# Substitutions at an antibody interface with FlgN

A helical surface that mixes aliphatic side chains with charged ones poses a double problem: a binder must cover the hydrocarbon while leaving each nearby charge with either water or a partner. Here that surface belongs to the flagellar biosynthesis protein FlgN from Idiomarina, and the binder is an antibody Fv.

Target sequence: MSATATPVPELLQQLADSLDALAVSQQQELQAIVERQHARVAELAEQKAQQLAEVSELDAALREHPESNLLQDDEQLAAQVADIKQQLAAVKHQSAVNERVVQSTLNSIEQLKQTILSSARKDSLTYNAKGKIR

Starting design: VH: QVELVQSGAEVKKPGESLKISCKGSGYTFTDYNIGWVRQAPGKGLEWMGIILLKNGSIRYSPSFQGQVTISADKSISTAYLQWSSLKASDTAMYYCARIVGEQLSYYFDYWGQGTLVTVSS VL: DIALTQPASVSGSPGQSITISCTGTSSDVLDFDSVSWYQQHPGKAPKLMIYEVSKRPSGVSNRFSGSKSGNTASLTISGLQAEDEADYYCSSDEFLIGSIVFGGGTKLTVL

Computed backbone of the complex, before any changes:
Amino acid sequence: MSATATPVPELLQQLADSLDALAVSQQQELQAIVERQHARVAELAEQKAQQLAEVSELDAALREHPESNLLQDDEQLAAQVADIKQQLAAVKHQSAVNERVVQSTLNSIEQLKQTILSSARKDSLTYNAKGKIR
Amino acid sequence: QVELVQSGAEVKKPGESLKISCKGSGYTFTDYNIGWVRQAPGKGLEWMGIILLKNGSIRYSPSFQGQVTISADKSISTAYLQWSSLKASDTAMYYCARIVGEQLSYYFDYWGQGTLVTVSS
Amino acid sequence: DIALTQPASVSGSPGQSITISCTGTSSDVLDFDSVSWYQQHPGKAPKLMIYEVSKRPSGVSNRFSGSKSGNTASLTISGLQAEDEADYYCSSDEFLIGSIVFGGGTKLTVL
Repeated sequence: MSATATPVPELLQQLADSLDALAVSQQQELQAIVERQHARVAELAEQKAQQLAEVSELDAALREHPESNLLQDDEQLAAQVADIKQQLAAVKHQSAVNERVVQSTLNSIEQLKQTILSSARKDSLTYNAKGKIR
Repeated sequence: QVELVQSGAEVKKPGESLKISCKGSGYTFTDYNIGWVRQAPGKGLEWMGIILLKNGSIRYSPSFQGQVTISADKSISTAYLQWSSLKASDTAMYYCARIVGEQLSYYFDYWGQGTLVTVSS
Repeated sequence: DIALTQPASVSGSPGQSITISCTGTSSDVLDFDSVSWYQQHPGKAPKLMIYEVSKRPSGVSNRFSGSKSGNTASLTISGLQAEDEADYYCSSDEFLIGSIVFGGGTKLTVL
């Protein structure tokens, strides 16, 4: 809104909130996939695309912010940045899980059950040296 | 048509100061960012820092923070890299490059020809 | 912080395909679609070959393609030619901070 820009701490909070909303959408998507709610899955895909666009816009706003140096130089803000990076990593991980569950649901319930059990053992999503999770 | 032209090679002694330049043409200079990249002899590329020309913000790689100064003169479409006291380990090729940022991605689409800086006793 | 690992060298014969890998040292922090690739011939400035993982700038041969799987990006050169002999660098940037990192570089030898 203002040309003097939203303060960095406020932009960081908006980004954290957007990633939380995206994570919620991913959980709703997982449930819809398991329950075979195809129209709901499509609706959630559009919602996630919008949420990711918002994340991208906030990232760009922070990078271009006149006080963007504070993201590294301010101890408290740097800690928030680290937390947000972990949120994004979790979102990426959940995206890979949901994609794999889609494949398992198309094939069988047994594939879904095995995917869930393998996730608890760390190697469910990345254990194949030639086949990495996408 | 986009071109980045750097100042000529420099031969210096340890302790001397130096300011090298990168002049952009063929585009609106302030619409893009300029990054500086070092390449020591026989070594790889190292990002040194970026200047955001729209607002003048400067960010340095942690390895180069406090070691160099990045600046620009928008009126003549020129970015600068400056040392207050050169060391022999500053001997390297220095590139400027235009940085484009889009959709969570920065990349270097046009590069200057490089400025060789040699620092020896 | 991001660090990118590339093999020191790869080789191939004319007409073959080769792939150069670029692996992030932290699986949790590679950014969305943030990988770019640069070609550098001896004594020359780097040239952008691939941006945003898989996009080619105008003027770059379609023999060059890029992909990403998990925390590893790949540059593939098909129909290998003698002029492809060069050093290749991947690059990425850190989410939010925007700090940029290059891989250590890969020397491609065409035998």

All structures and outcomes come from comparing computationally predicted interfaces, not from measurement. Numbering is sequential along each chain, and each step makes a substitution in the current lead, initially the starting design.

## Light-chain p.Leu96Tyr

In CDR-L3, p.Leu96Tyr is predicted to impair binding. The leucine rests against target Leu15, Val81 and Ile84, with a backbone hydrogen bond to target Asp59. Tyrosine may be too bulky for this patch, though the variant cannot be placed reliably enough to tell.

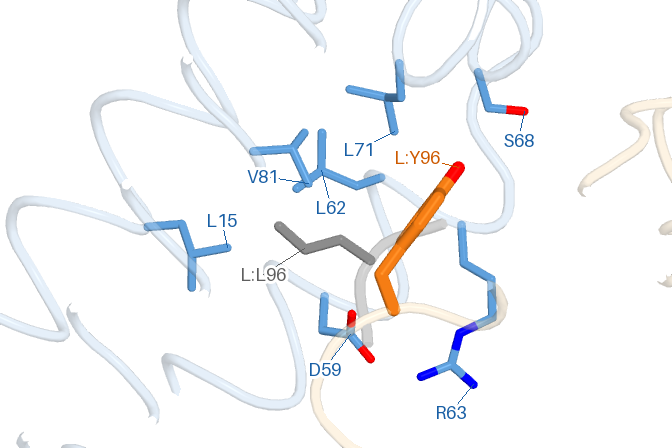
Light-chain p.Leu96Tyr, with the old side chain gray, the new one orange and target residues including Leu15, Asp59 and Val81 blue. In every panel, a dashed line is a polar contact in that particular model; the text follows the consensus of the predictions, so the two can differ.

## Light-chain p.Leu96Gln

With p.Leu96Gln, predicted binding is reduced. The pose is again uncertain, but a polar amide is probably a poor match for the aliphatic target residues that leucine touches.

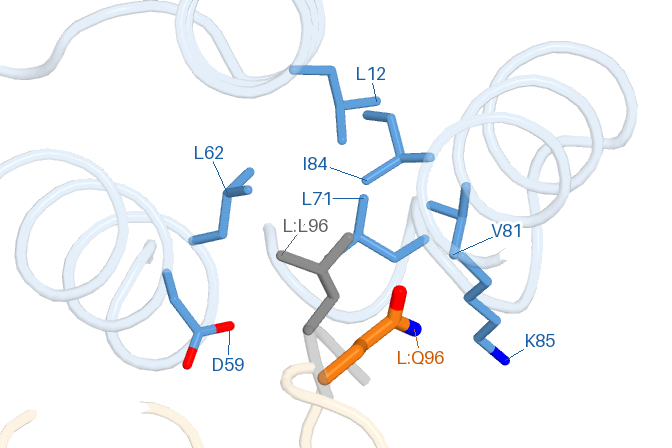
Light-chain p.Leu96Gln near target Leu12, Val81 and Ile84.

## Light-chain p.Phe32Asp

The CDR-L1 substitution p.Phe32Asp is predicted to be deleterious. The phenyl ring lies against target Leu52 and Leu88. The variant has no dependable geometry, but a short carboxylate would presumably cover neither leucine well and be costly to desolvate.

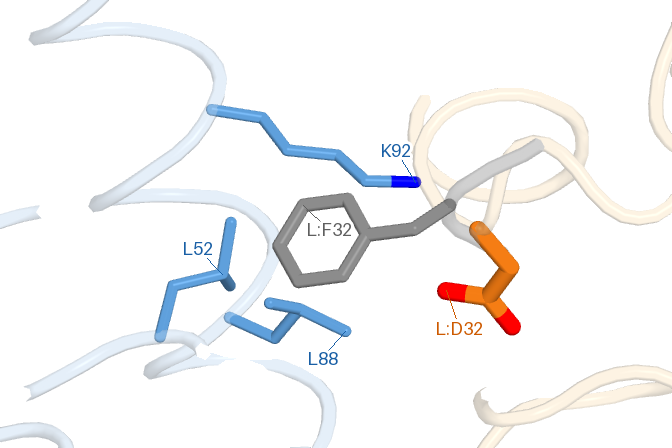
Light-chain p.Phe32Asp laid onto the earlier design's pose, with target Leu52, Leu88 and Lys92.

## Heavy-chain p.Gln103Arg

In CDR-H3, p.Gln103Arg is predicted to improve binding and is carried forward. Both side chains merely graze target Ser56, so local contacts do not explain the gain. The new interactions lie elsewhere: light-chain Ser27 makes a backbone hydrogen bond to target Lys92, and light-chain Asp28 packs and forms a salt bridge with target Lys85.

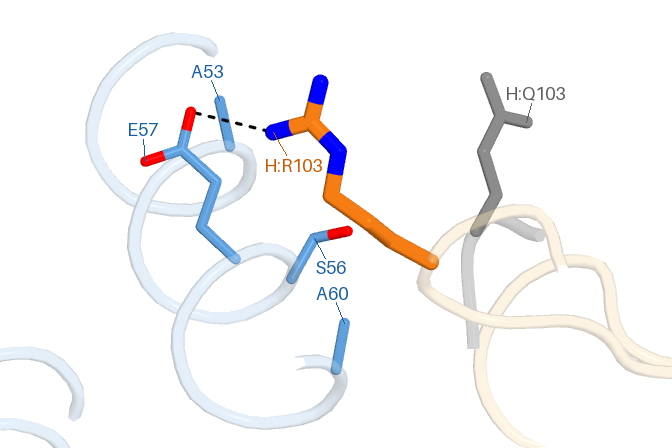
Heavy-chain p.Gln103Arg beside target Ser56 and Glu57.

## Heavy-chain p.Arg59Thr

The modelled interface deteriorates with p.Arg59Thr in CDR-H2. Arginine hydrogen-bonds to target Ser68 and the backbone of target Arg63, whereas threonine, apparently too short for either, only brushes target Gln72. Light-chain Asp28 and Phe32 also lose their packing against target Lys85 and Leu88, respectively.

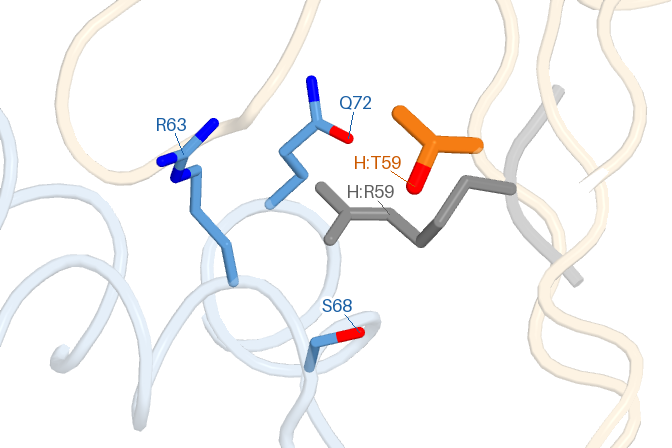
Heavy-chain p.Arg59Thr with target Arg63, Ser68 and Gln72.

## Light-chain p.Glu94Ile

In CDR-L3, p.Glu94Ile is predicted to impair binding severely. Glutamate lies along target Lys85 and pairs with its charge. Isoleucine could supply packing but no salt bridge, which suggests that the charge matters, although the variant's placement is unresolved.

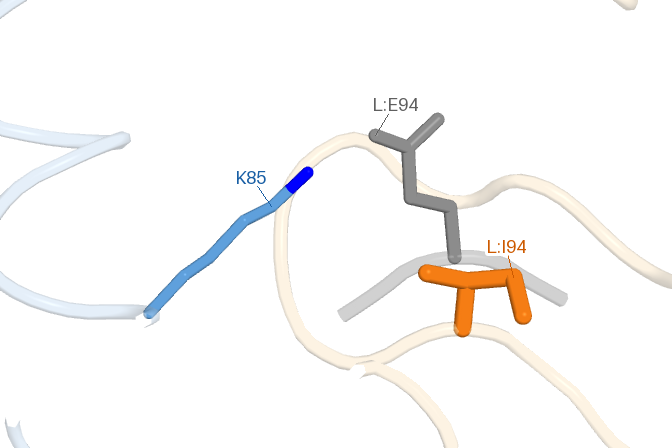
Light-chain p.Glu94Ile beside target Lys85.

## Heavy-chain p.Asn33Arg

Predicted binding is reduced by p.Asn33Arg in CDR-H1. Asparagine makes only glancing contact with target Glu64. Arginine might seem a natural partner for that carboxylate, but no trustworthy pose emerges, and the contacts leave the loss unexplained.

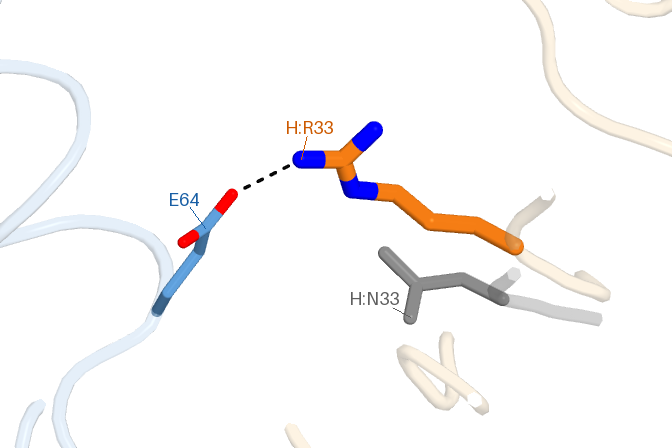
Heavy-chain p.Asn33Arg near target Glu64.

## Light-chain p.Ser99His

With p.Ser99His in CDR-L3, the modelled interface improves greatly, and this variant becomes the current lead. Serine has no persistent target contact, while the longer histidine hydrogen-bonds to target Gln72.

Packing shifts as well. Light-chain Ser27 gains target Ala89 and light-chain Phe95 gains target Ile84, while light-chain Phe32 and Leu96 lose packing against target Leu88 and Asp59, respectively. The benefit may reflect both the new bond and this resettling.

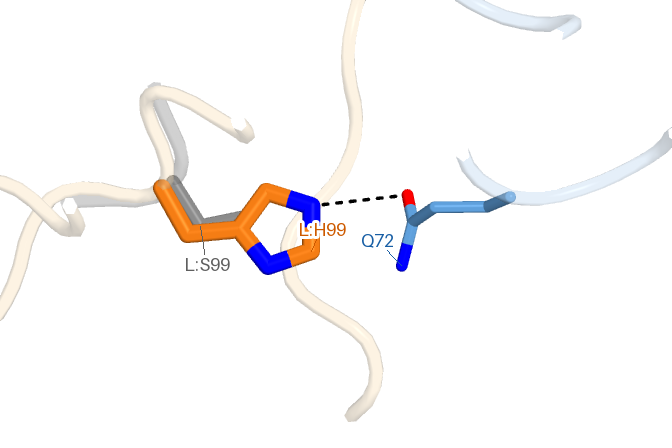
Light-chain p.Ser99His beside target Gln72.

## Light-chain p.Phe95Glu

The CDR-L3 substitution p.Phe95Glu is predicted to be strongly deleterious. Phenylalanine nestles among target Leu15, Asp59, Ile84, Lys85 and Leu88. Glutamate keeps only Leu88 and forms a salt bridge with target Lys92.

The pose shifts, adding contacts such as a backbone hydrogen bond from heavy-chain Tyr60 to target Gln72, but separating heavy-chain Arg59 from target Ser68 and light-chain Ser27 from target Ala89 and Lys92. The new ion pair apparently cannot repay the lost aromatic packing.

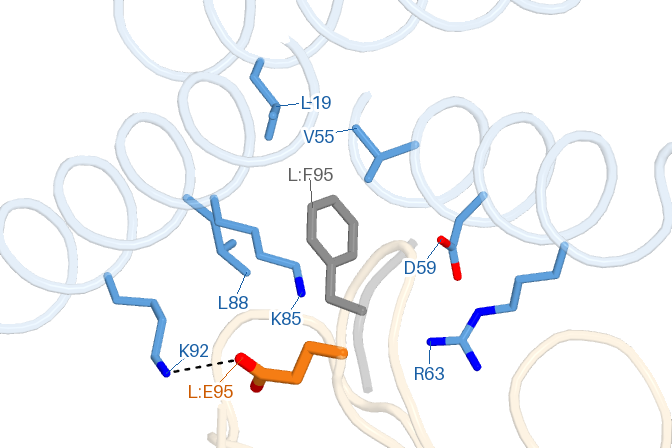
Light-chain p.Phe95Glu among target Asp59, Lys85, Leu88 and Lys92.

## Heavy-chain p.Arg59Glu

Predicted binding is sharply reduced by p.Arg59Glu. In the current lead, arginine hydrogen-bonds to target Ser68; with glutamate, the binding mode is uncertain. Like threonine, glutamate lacks arginine's long reach as a donor, and its reversed charge may add a further penalty.

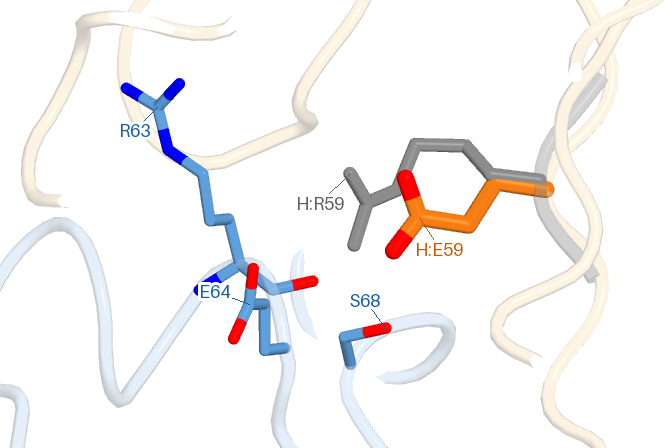
Heavy-chain p.Arg59Glu laid onto the earlier design's pose, with target Arg63, Glu64 and Ser68.

## Light-chain p.Leu96Ile

The substitution p.Leu96Ile is predicted to be beneficial and joins the current lead. Isoleucine keeps target Leu15, Val81 and Ile84 and the backbone hydrogen bond to Asp59, while exchanging target Leu12 and Leu62 for Leu71. Heavy-chain Arg103 also gains a salt bridge with target Glu57. Given the tyrosine and glutamine results, this patch seems to prefer a medium-sized aliphatic residue, with branching perhaps tuning the fit.

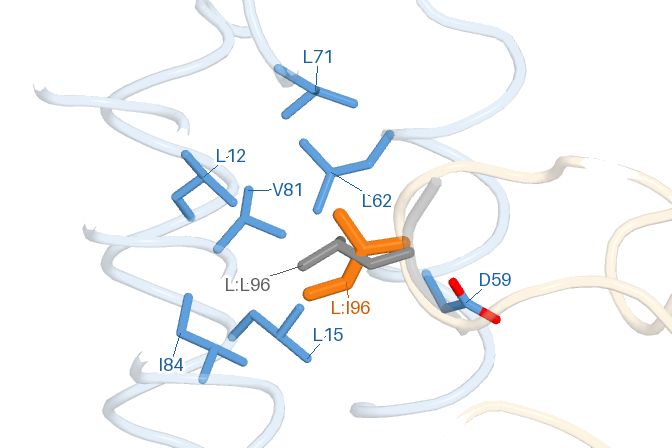
Light-chain p.Leu96Ile among target Leu15, Leu71, Val81 and Ile84.

## Light-chain p.Ser27Asn

In CDR-L1, p.Ser27Asn leaves predicted binding essentially unchanged, so serine stays. Either residue touches target Ala89 and Lys92 and makes a backbone hydrogen bond to the lysine, an interaction that plausibly depends little on the side chain.

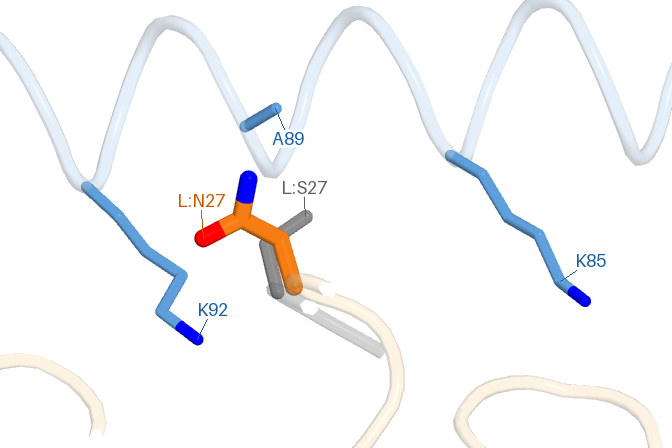
Light-chain p.Ser27Asn with target Lys85, Ala89 and Lys92.

## Heavy-chain p.Ser57Met

The CDR-H2 substitution p.Ser57Met is predicted to be roughly neutral and is not retained. A hydrogen bond to the backbone of target Pro66 gives way to packing against target Glu64, while light-chain Glu94 loses its packing with target Lys85. Gain and losses appear to cancel.

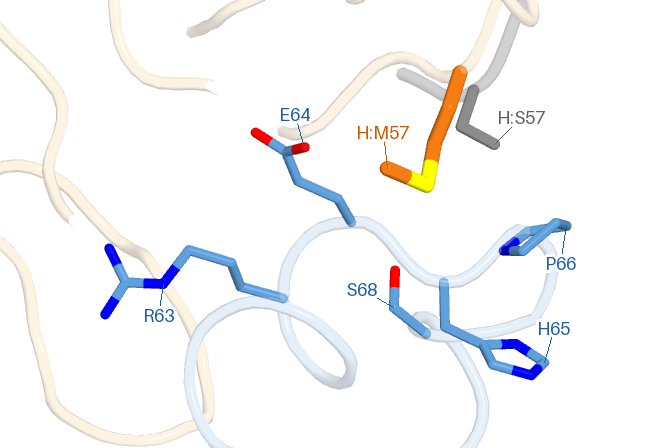
Heavy-chain p.Ser57Met near target Glu64 and Pro66.

## Heavy-chain p.Gly101Lys

With p.Gly101Lys in CDR-H3, the modelled interface deteriorates. Glycine scarcely meets target Glu64, whereas lysine forms a salt bridge with target Asp59 and leans on target Ala60.

Heavy-chain Arg103 and Leu104 gain contacts with target Ser56, as does light-chain Glu94 with target Arg63. However, heavy-chain Arg103 loses its salt bridge to target Glu57, heavy-chain Leu104 its backbone hydrogen bond to target Arg63, and light-chain Ser27 its packing with target Ala89. Accommodating lysine may cost more than it returns.

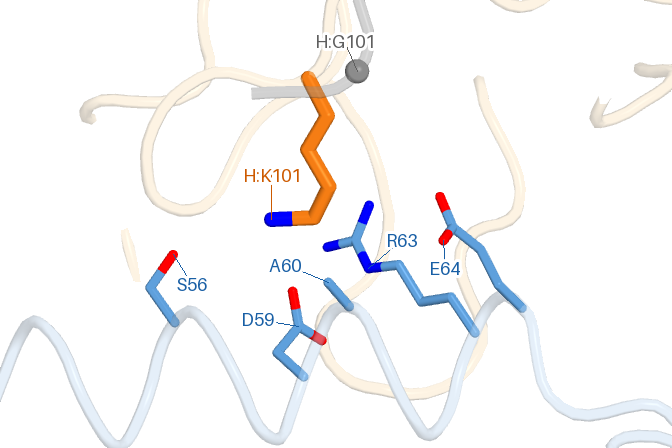
Heavy-chain p.Gly101Lys, with the old binder laid onto the new pose, near target Asp59, Ala60 and Glu64.

## Light-chain p.Ile97Ala

In CDR-L3, p.Ile97Ala is predicted to impair binding. Isoleucine covers target Gln72 and Val81, but alanine, probably too short, keeps no consistent contact. Light-chain Glu94 also loses its packing against target Lys85.

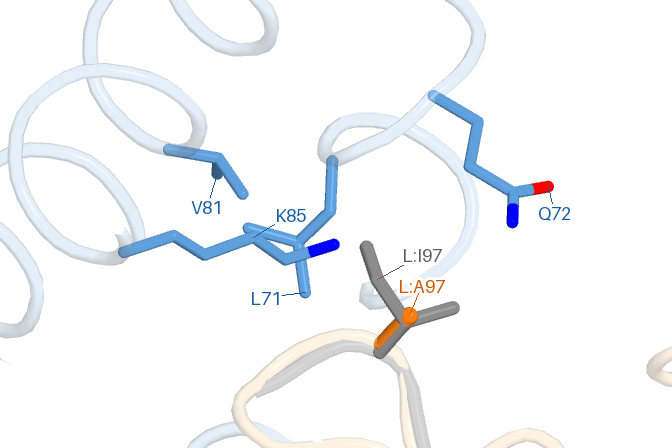
Light-chain p.Ile97Ala with target Leu71, Gln72, Val81 and Lys85.

## Heavy-chain p.Gln103Arg with light-chain p.Leu96Ile/p.Ser99His

The best design overall combines these substitutions. Its interface is modelled with confidence, and predicted binding is greatly improved over the start.

Final design: VH: QVELVQSGAEVKKPGESLKISCKGSGYTFTDYNIGWVRQAPGKGLEWMGIILLKNGSIRYSPSFQGQVTISADKSISTAYLQWSSLKASDTAMYYCARIVGERLSYYFDYWGQGTLVTVSS VL: DIALTQPASVSGSPGQSITISCTGTSSDVLDFDSVSWYQQHPGKAPKLMIYEVSKRPSGVSNRFSGSKSGNTASLTISGLQAEDEADYYCSSDEFIIGHIVFGGGTKLTVL

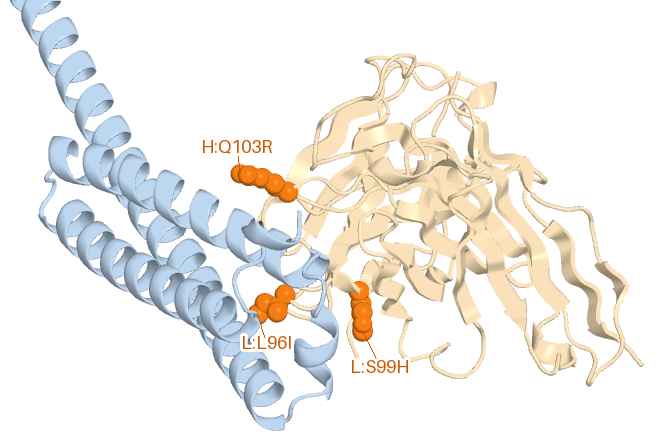
The final complex, with the target pale blue, the binder pale orange and the side chains that differ from the start as orange spheres.

## What this target asks of a binder

The predictions favor a hydrophobic core on CDR-L3: aromatic light-chain Phe95 and aliphatic Ile96 and Ile97, together covering target Leu15, Leu71, Val81, Ile84 and Leu88.

Around it they favor matched polar partners. Light-chain Glu94 and Asp28 pair with target Lys85, light-chain Asp93 with target Arg63, and light-chain Asp31 with target Lys92, though of these acids only Glu94 is tested. Heavy-chain Arg59 supplies a long donor to target Ser68, and heavy-chain Arg103 a counter-charge to target Glu57. Histidine is favored over serine at light-chain position 99, although its bond to target Gln72 is not evident in the final model.

Light-chain position 27 tolerates asparagine, and heavy-chain position 57 methionine. The predictions argue against replacing light-chain Phe32 or Phe95 with acids, putting polar or bulky groups at light-chain position 96, trimming light-chain Ile97, or giving up light-chain Glu94 or heavy-chain Arg59. They also disfavor long cations at heavy-chain positions 33 and 101: a nearby opposite charge is not by itself reason enough for a substitution.